# Stepwise sequence changes in a nanobody against a Bacteroidota transcriptional repressor

The target was a transcriptional repressor from Bacteroidota; the sequence used may be a single domain of it.

Target sequence: MTKDIESTLKSKNINPTAMRLLVLDFLTKQTSAISLNDLEKGMGPSDRITLYRTLKTFEDKGLVHSIEDGTGATKYALCDIGCDGENHHDLHVHFYCNSCKETFCLPNTKIPEIALPAGFEPQEMNLIIKGICELCSH

Starting nanobody, with both chains numbered sequentially from the first residue shown: EVQLQASGGGLVQAGGSLRLSCAASRSLSINAPMGWYRQAPGKQRELVASILRDDRTKYPDSVKGRFAISRDNAENTVYLQMNSLKPEDTAVYYCNTRNRNAEKFWGQGTQVTVSS

Both the structures and the binding outcomes below are computed: each outcome derives from scoring the interface of a predicted structure, and none was measured.

1. The first step combined three swaps in the starting design: P33E and G35A in CDR1, and R53T in CDR2. P33 lay lightly against target residues T31 and L135, and G35 just reached L135. R53 did more, hydrogen bonding to target T31 and forming a salt bridge with target E102. Predicted affinity fell by a large margin, and the starting design was kept. The variant gave no reliable pose, so its new contacts cannot be described. One likely factor is that threonine carries no charge and could not replace the salt bridge to E102, though the three swaps were not separated.

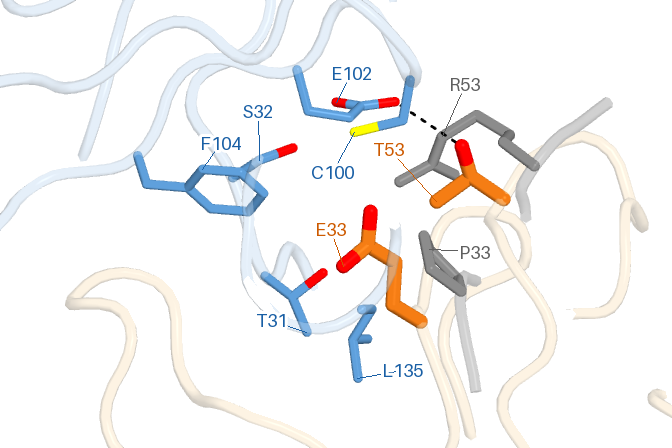
P33E and R53T, with the old side chains in gray, the new ones in orange and target residues T31, S32, C100, E102, F104 and L135 in blue. In every panel, a dashed line is a polar contact in that particular model; only those that persist from model to model count as bonds in the text.

2. The next step took the starting design again and made S29E in CDR1, L52D in CDR2 and R100L in CDR3. S29 sat at the edge of target residues K29, Q30 and T31. L52 packed against target C100 and C136. R100 packed on target S32 and L78, its side chain hydrogen bonded to the backbone of L78, and its own backbone paired with that of C105. The variant ranked far lower in the predictions, and the starting design stayed in place. Again the pose was too uncertain to read. Aspartate puts a charge where a nonpolar leucine had been packed, which may have contributed; the share of each swap is unknown.

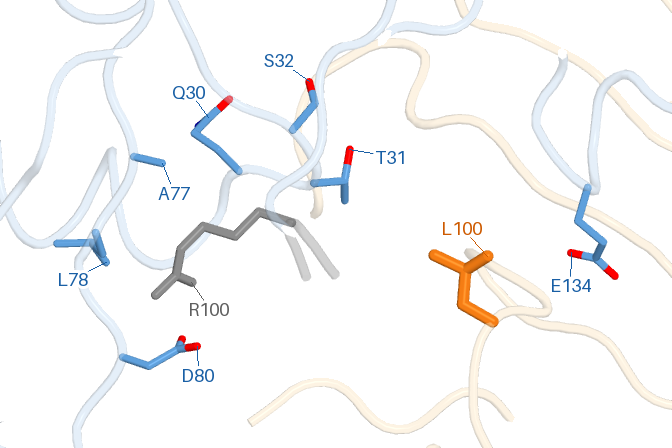
R100L, with the variant laid onto the earlier design's pose and target residues Q30, T31, S32, A77, L78, D80 and E134 drawn.

3. A single swap followed, G35N in CDR1. In the starting design this glycine made only slight contact with target L135. The result was a large predicted loss, and G35 was retained. No trustworthy pose came out of the prediction. Because nothing else changed, the loss belongs to this swap. Asparagine adds a polar side chain where glycine has none, and the likely problem is a lack of room beside L135.

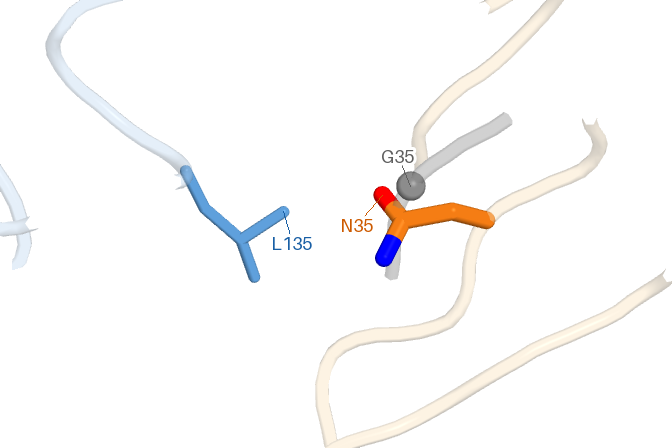
G35N, with target residue L135 drawn.

4. Three swaps were then tried together: S50N in CDR2, with T97E and R100D in CDR3. The S50 side chain hydrogen bonded to the backbone of target L135 and packed against that residue. T97 brushed target T31, while R100 had the contacts with S32, L78 and C105 described in step 2. The predicted effect was strongly negative, and none of the swaps was kept. The new arrangement could not be modelled with confidence. Asparagine is larger than serine and may have fitted poorly against L135, but the other two swaps could equally have been responsible.

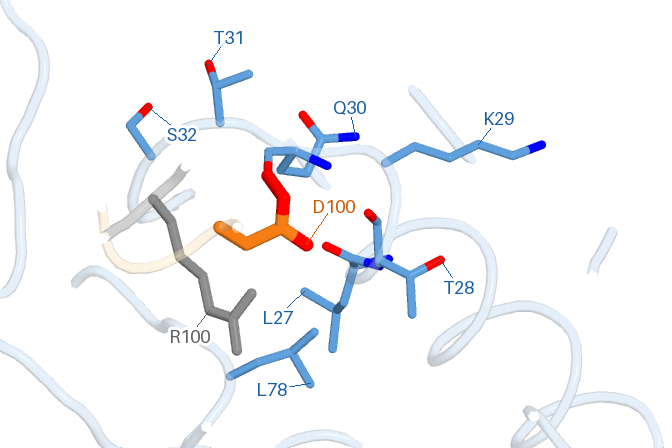
R100D, with target residues L27, T28, K29, Q30, T31, S32 and L78 drawn.

5. This step joined A32G in CDR1 to L52V and D54K in CDR2. A32 only grazed target T31, L52 packed on target C100 and C136, and D54 had no lasting contact with the target. Predicted affinity fell, plainly but less drastically than in the earlier steps, and the starting design remained the best design so far. The variant's contacts were not resolved. Valine is smaller than leucine and would probably cover less of C100 and C136, although this was not tested apart from the other swaps.

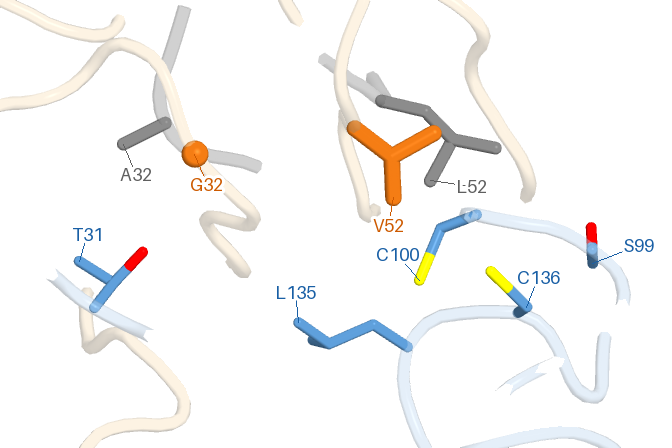
L52V and A32G, with target residues T31, S99, C100, L135 and C136 drawn.

6. One residue changed here, in CDR3: R100P. The arginine packed on target S32 and L78, held the backbone of L78 through its side chain, and paired backbone to backbone with target C105. The swap brought a plain predicted gain, so P100 was carried forward in a new best design. In the new pose P100 itself kept no lasting contact with the target. Elsewhere, binder S27 now packed on target K29, and binder T97 on target T31. These modest additions do not clearly explain why losing the arginine's contacts should help.

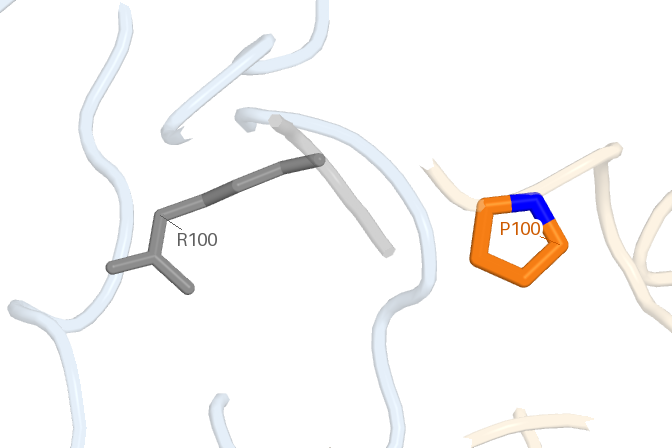
R100P, with the old binder laid onto the new pose and no target residue close enough to be drawn.

7. With P100 in place, K58D was made in CDR2. The lysine side chain hydrogen bonded to the backbone of target C136, and the residue packed on C136 and H138. The variant ranked far lower by prediction, so K58 stayed. D58 still packed on H138 but lost its hold on C136. Two contacts made by other binder residues also disappeared: R26 with target M1, and L52 with target L135. Aspartate is shorter than lysine and opposite in charge, so it probably could not make the same reach.

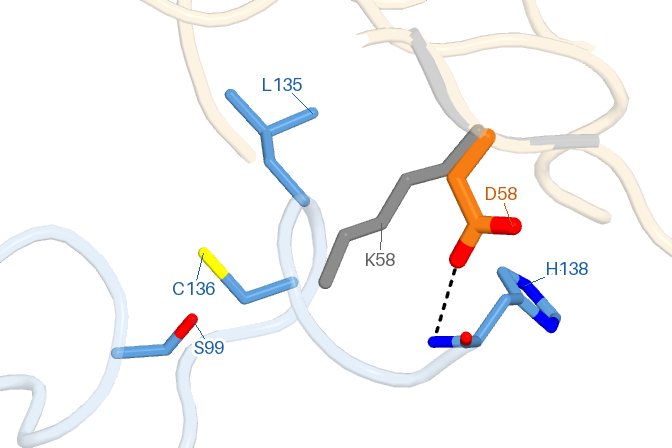
K58D, with target residues S99, L135, C136 and H138 drawn.

8. The P100 design next received I30S and P33A in CDR1 and K104Q in CDR3. Neither I30 nor K104 had a stable contact with the target, and P33 lay lightly against target T31, E102 and L135. The predicted effect was positive and large, and S30, A33 and Q104 joined P100 in the best design so far. S30 remained free of the target, A33 kept its light touch on T31 and L135, and Q104 came just within reach of target E134. Binder R53 gained a salt bridge with target D38, S29 packed on K29, and L52 packed on C100. In exchange, R26 lost its contacts with M1 and T28, and S27 its packing on K29. The added charge pairing at R53 may have helped, but the credit cannot be divided among the three swaps.

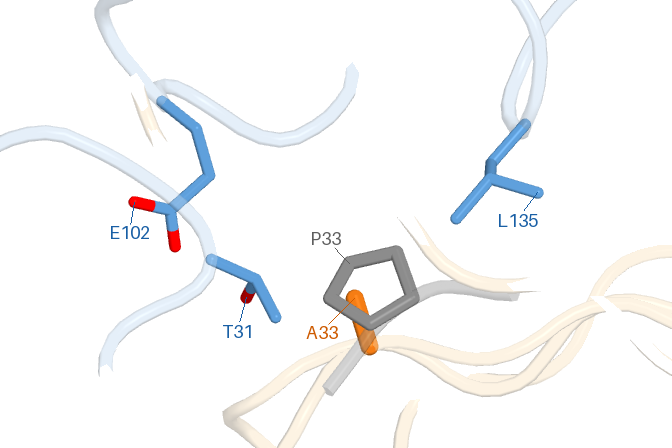
P33A, with target residues T31, E102 and L135 drawn.

9. Two swaps in this step restored starting residues in CDR1, S30I and A33P, and a third, E103R, was new in CDR3. S30 and E103 had no settled target contact, and A33 touched T31 and L135 lightly. The outcome was a large predicted loss, and all three swaps were dropped. R103 did form a salt bridge with target E134, and binder Y37 gained a hydrogen bond and packing there. P33 again brushed E102 as well, and L52 packed on L135 instead of C100. S29 came away from K29, and R53 lost its salt bridge with D38. That lost charge pairing may have outweighed the new one, though the combined swaps leave this open.

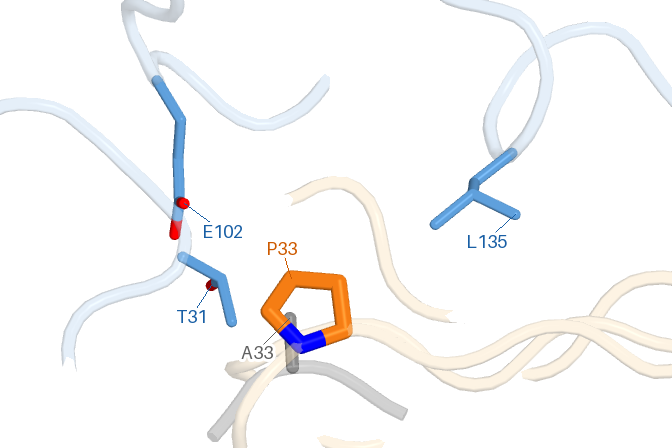
A33P, with target residues T31, E102 and L135 drawn.

10. S27L in CDR1, R56N in CDR2 and T97V in CDR3 were tried next. S27 lay near target T28 and K29, and T97 near T31, both with little contact. The R56 side chain hydrogen bonded to the backbone of target S99 and C100. Predicted affinity dropped sharply, and the best design so far was unchanged. L27 packed on K29 and V97 still grazed T31, but N56 no longer held the target. Binder R98 also gave up its hydrogen bond to the backbone of T31 while packing on E134. Asparagine is shorter than arginine and probably could not span the gap at position 56, but the swaps were not tested singly.

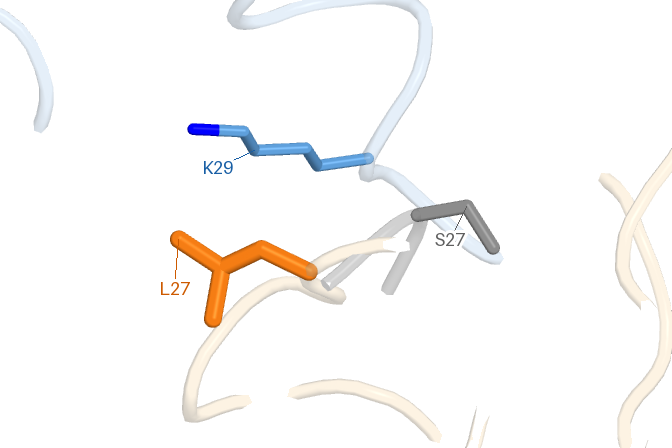
S27L, with target residue K29 drawn.

11. Position 35 in CDR1 was changed alone, G35T. The glycine made marginal contact with target L135. The variant ranked far lower in the predictions, and glycine was kept. T35 packed on L135, but binder S50 lost its packing there and R98 lost its hydrogen bond to the backbone of T31. The larger side chain seems to have gained its own contact at the expense of its neighbors'.

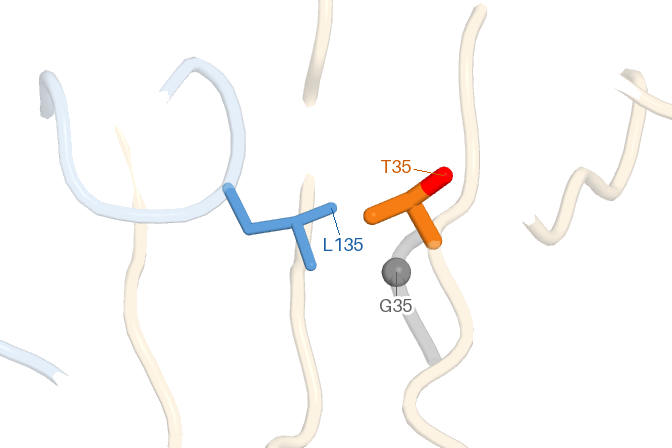
G35T, with target residue L135 drawn.

12. The same glycine was then replaced by a smaller residue, G35S, again as the only swap. The starting point was the same slight contact with L135. This too was a large predicted loss, and G35 stayed. S35 touched L135 no more firmly than glycine had, and the R98 hydrogen bond to the backbone of T31 was missing again. Even a small added side chain may be too much here.

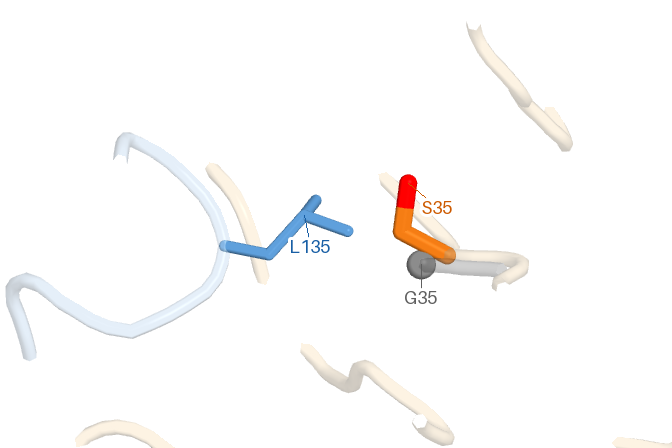
G35S, with target residue L135 drawn.

13. S50T and R53P in CDR2 were combined with R98Q in CDR3. The S50 side chain hydrogen bonded to the backbone of L135, and R53 formed salt bridges with target D38 and E102. R98 packed on target F104 and L135, formed a salt bridge with E134, and hydrogen bonded to the backbone of T31. The predicted effect was strongly negative, and the three original residues were retained. The variant had no dependable pose. Two positive charges facing acidic target residues were removed at once, a probable cause, though S50T may also have mattered.

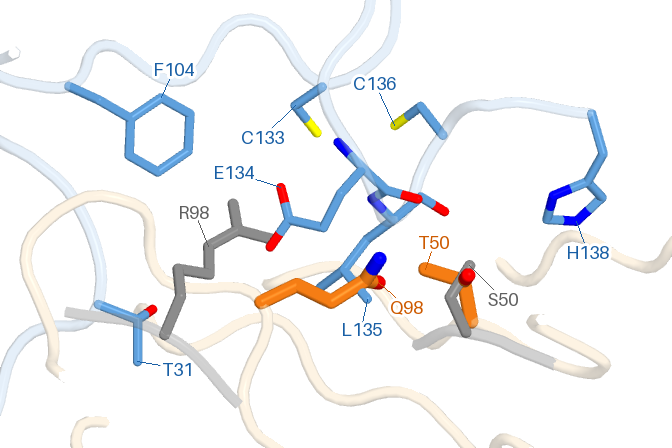
R98Q and S50T, with the variant laid onto the earlier design's pose and target residues T31, F104, C133, E134, L135, C136 and H138 drawn.

14. R98 was next changed by itself, R98I. Its contacts were those given in step 13, with T31, F104, E134 and L135. Predicted affinity again fell far, and the arginine was kept. The new contacts remained unclear, but the loss can be assigned to this position. Isoleucine is nonpolar and could replace neither the salt bridge nor the hydrogen bond.

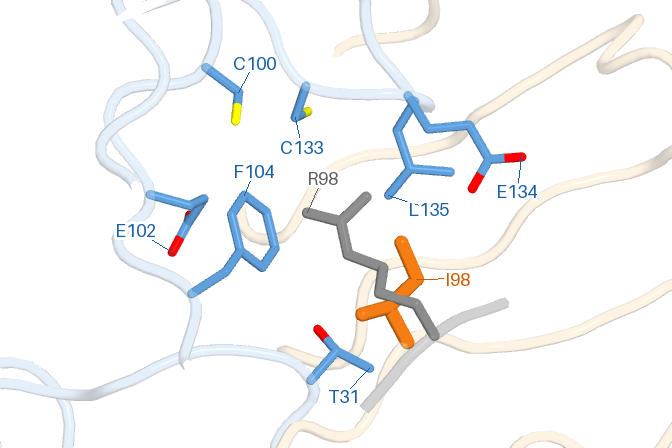
R98I, with target residues T31, C100, E102, F104, C133, E134 and L135 drawn.

15. This step made R56Y in CDR2 with P100D and N101Y in CDR3. The R56 side chain held the backbone of S99 and C100. P100 now packed on target Q30, T31 and S32, and its backbone paired with that of C105. N101 hydrogen bonded to target D80 and packed on P107. The variant ranked far lower by prediction, and none of its swaps was adopted. Its pose was not reliable enough to interpret. Tyrosine is much bulkier than asparagine and may not have fitted at position 101, but the other two swaps could also account for the loss.

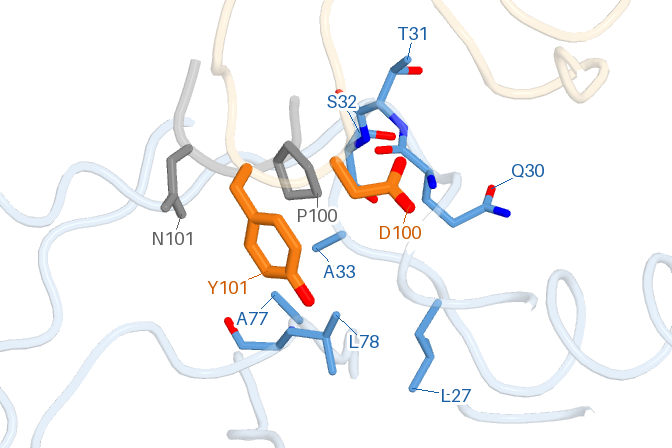
P100D and N101Y, with the variant laid onto the earlier design's pose and target residues L27, Q30, T31, S32, A33, A77 and L78 drawn.

The overall best was the design from step 8, which carried I30S, P33A, R100P and K104Q and was predicted to bind far better than the starting nanobody.

Final sequence: EVQLQASGGGLVQAGGSLRLSCAASRSLSSNAAMGWYRQAPGKQRELVASILRDDRTKYPDSVKGRFAISRDNAENTVYLQMNSLKPEDTAVYYCNTRNPNAEQFWGQGTQVTVSS

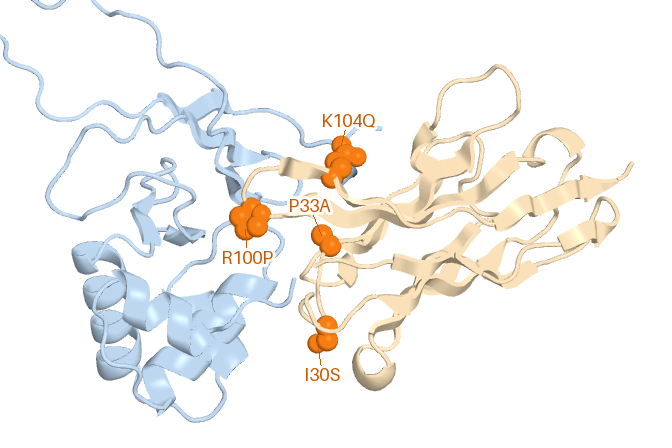
The whole final complex, with the target in pale blue, the binder in pale orange and the side chains that differ from the start shown as orange spheres.

**What this target wants from a binder**

The predictions favor positive charge facing the target's acidic residues. R98, which pairs with E134, has the firmest support, since replacing it alone was very costly. R53, which pairs with D38 and E102, fits the same pattern, but was only changed alongside other residues. Long side chains that reach the target's backbone also appear useful: K58 near C136 and H138, where aspartate alone was a large loss, and, less certainly, R56 near S99 and C100.

Beside L135, the predictions favor little bulk. Glycine at 35 outranked asparagine, threonine and serine, each tested alone. Serine at 50 suits the same area, though its larger replacements were tested only in groups. L52 offers a nonpolar side chain to C100 and C136, and both aspartate and the smaller valine appeared in losing combinations. N101, placed between D80 and P107, is also best left alone on present evidence.

At position 100, proline was better than arginine in a direct comparison, for reasons the contacts do not show. Serine at 30, alanine at 33 and glutamine at 104 were favored as a set, and their separate value is unknown. The predictions advise most clearly against any side chain at 35, loss of the arginine at 98, and an acid at 58.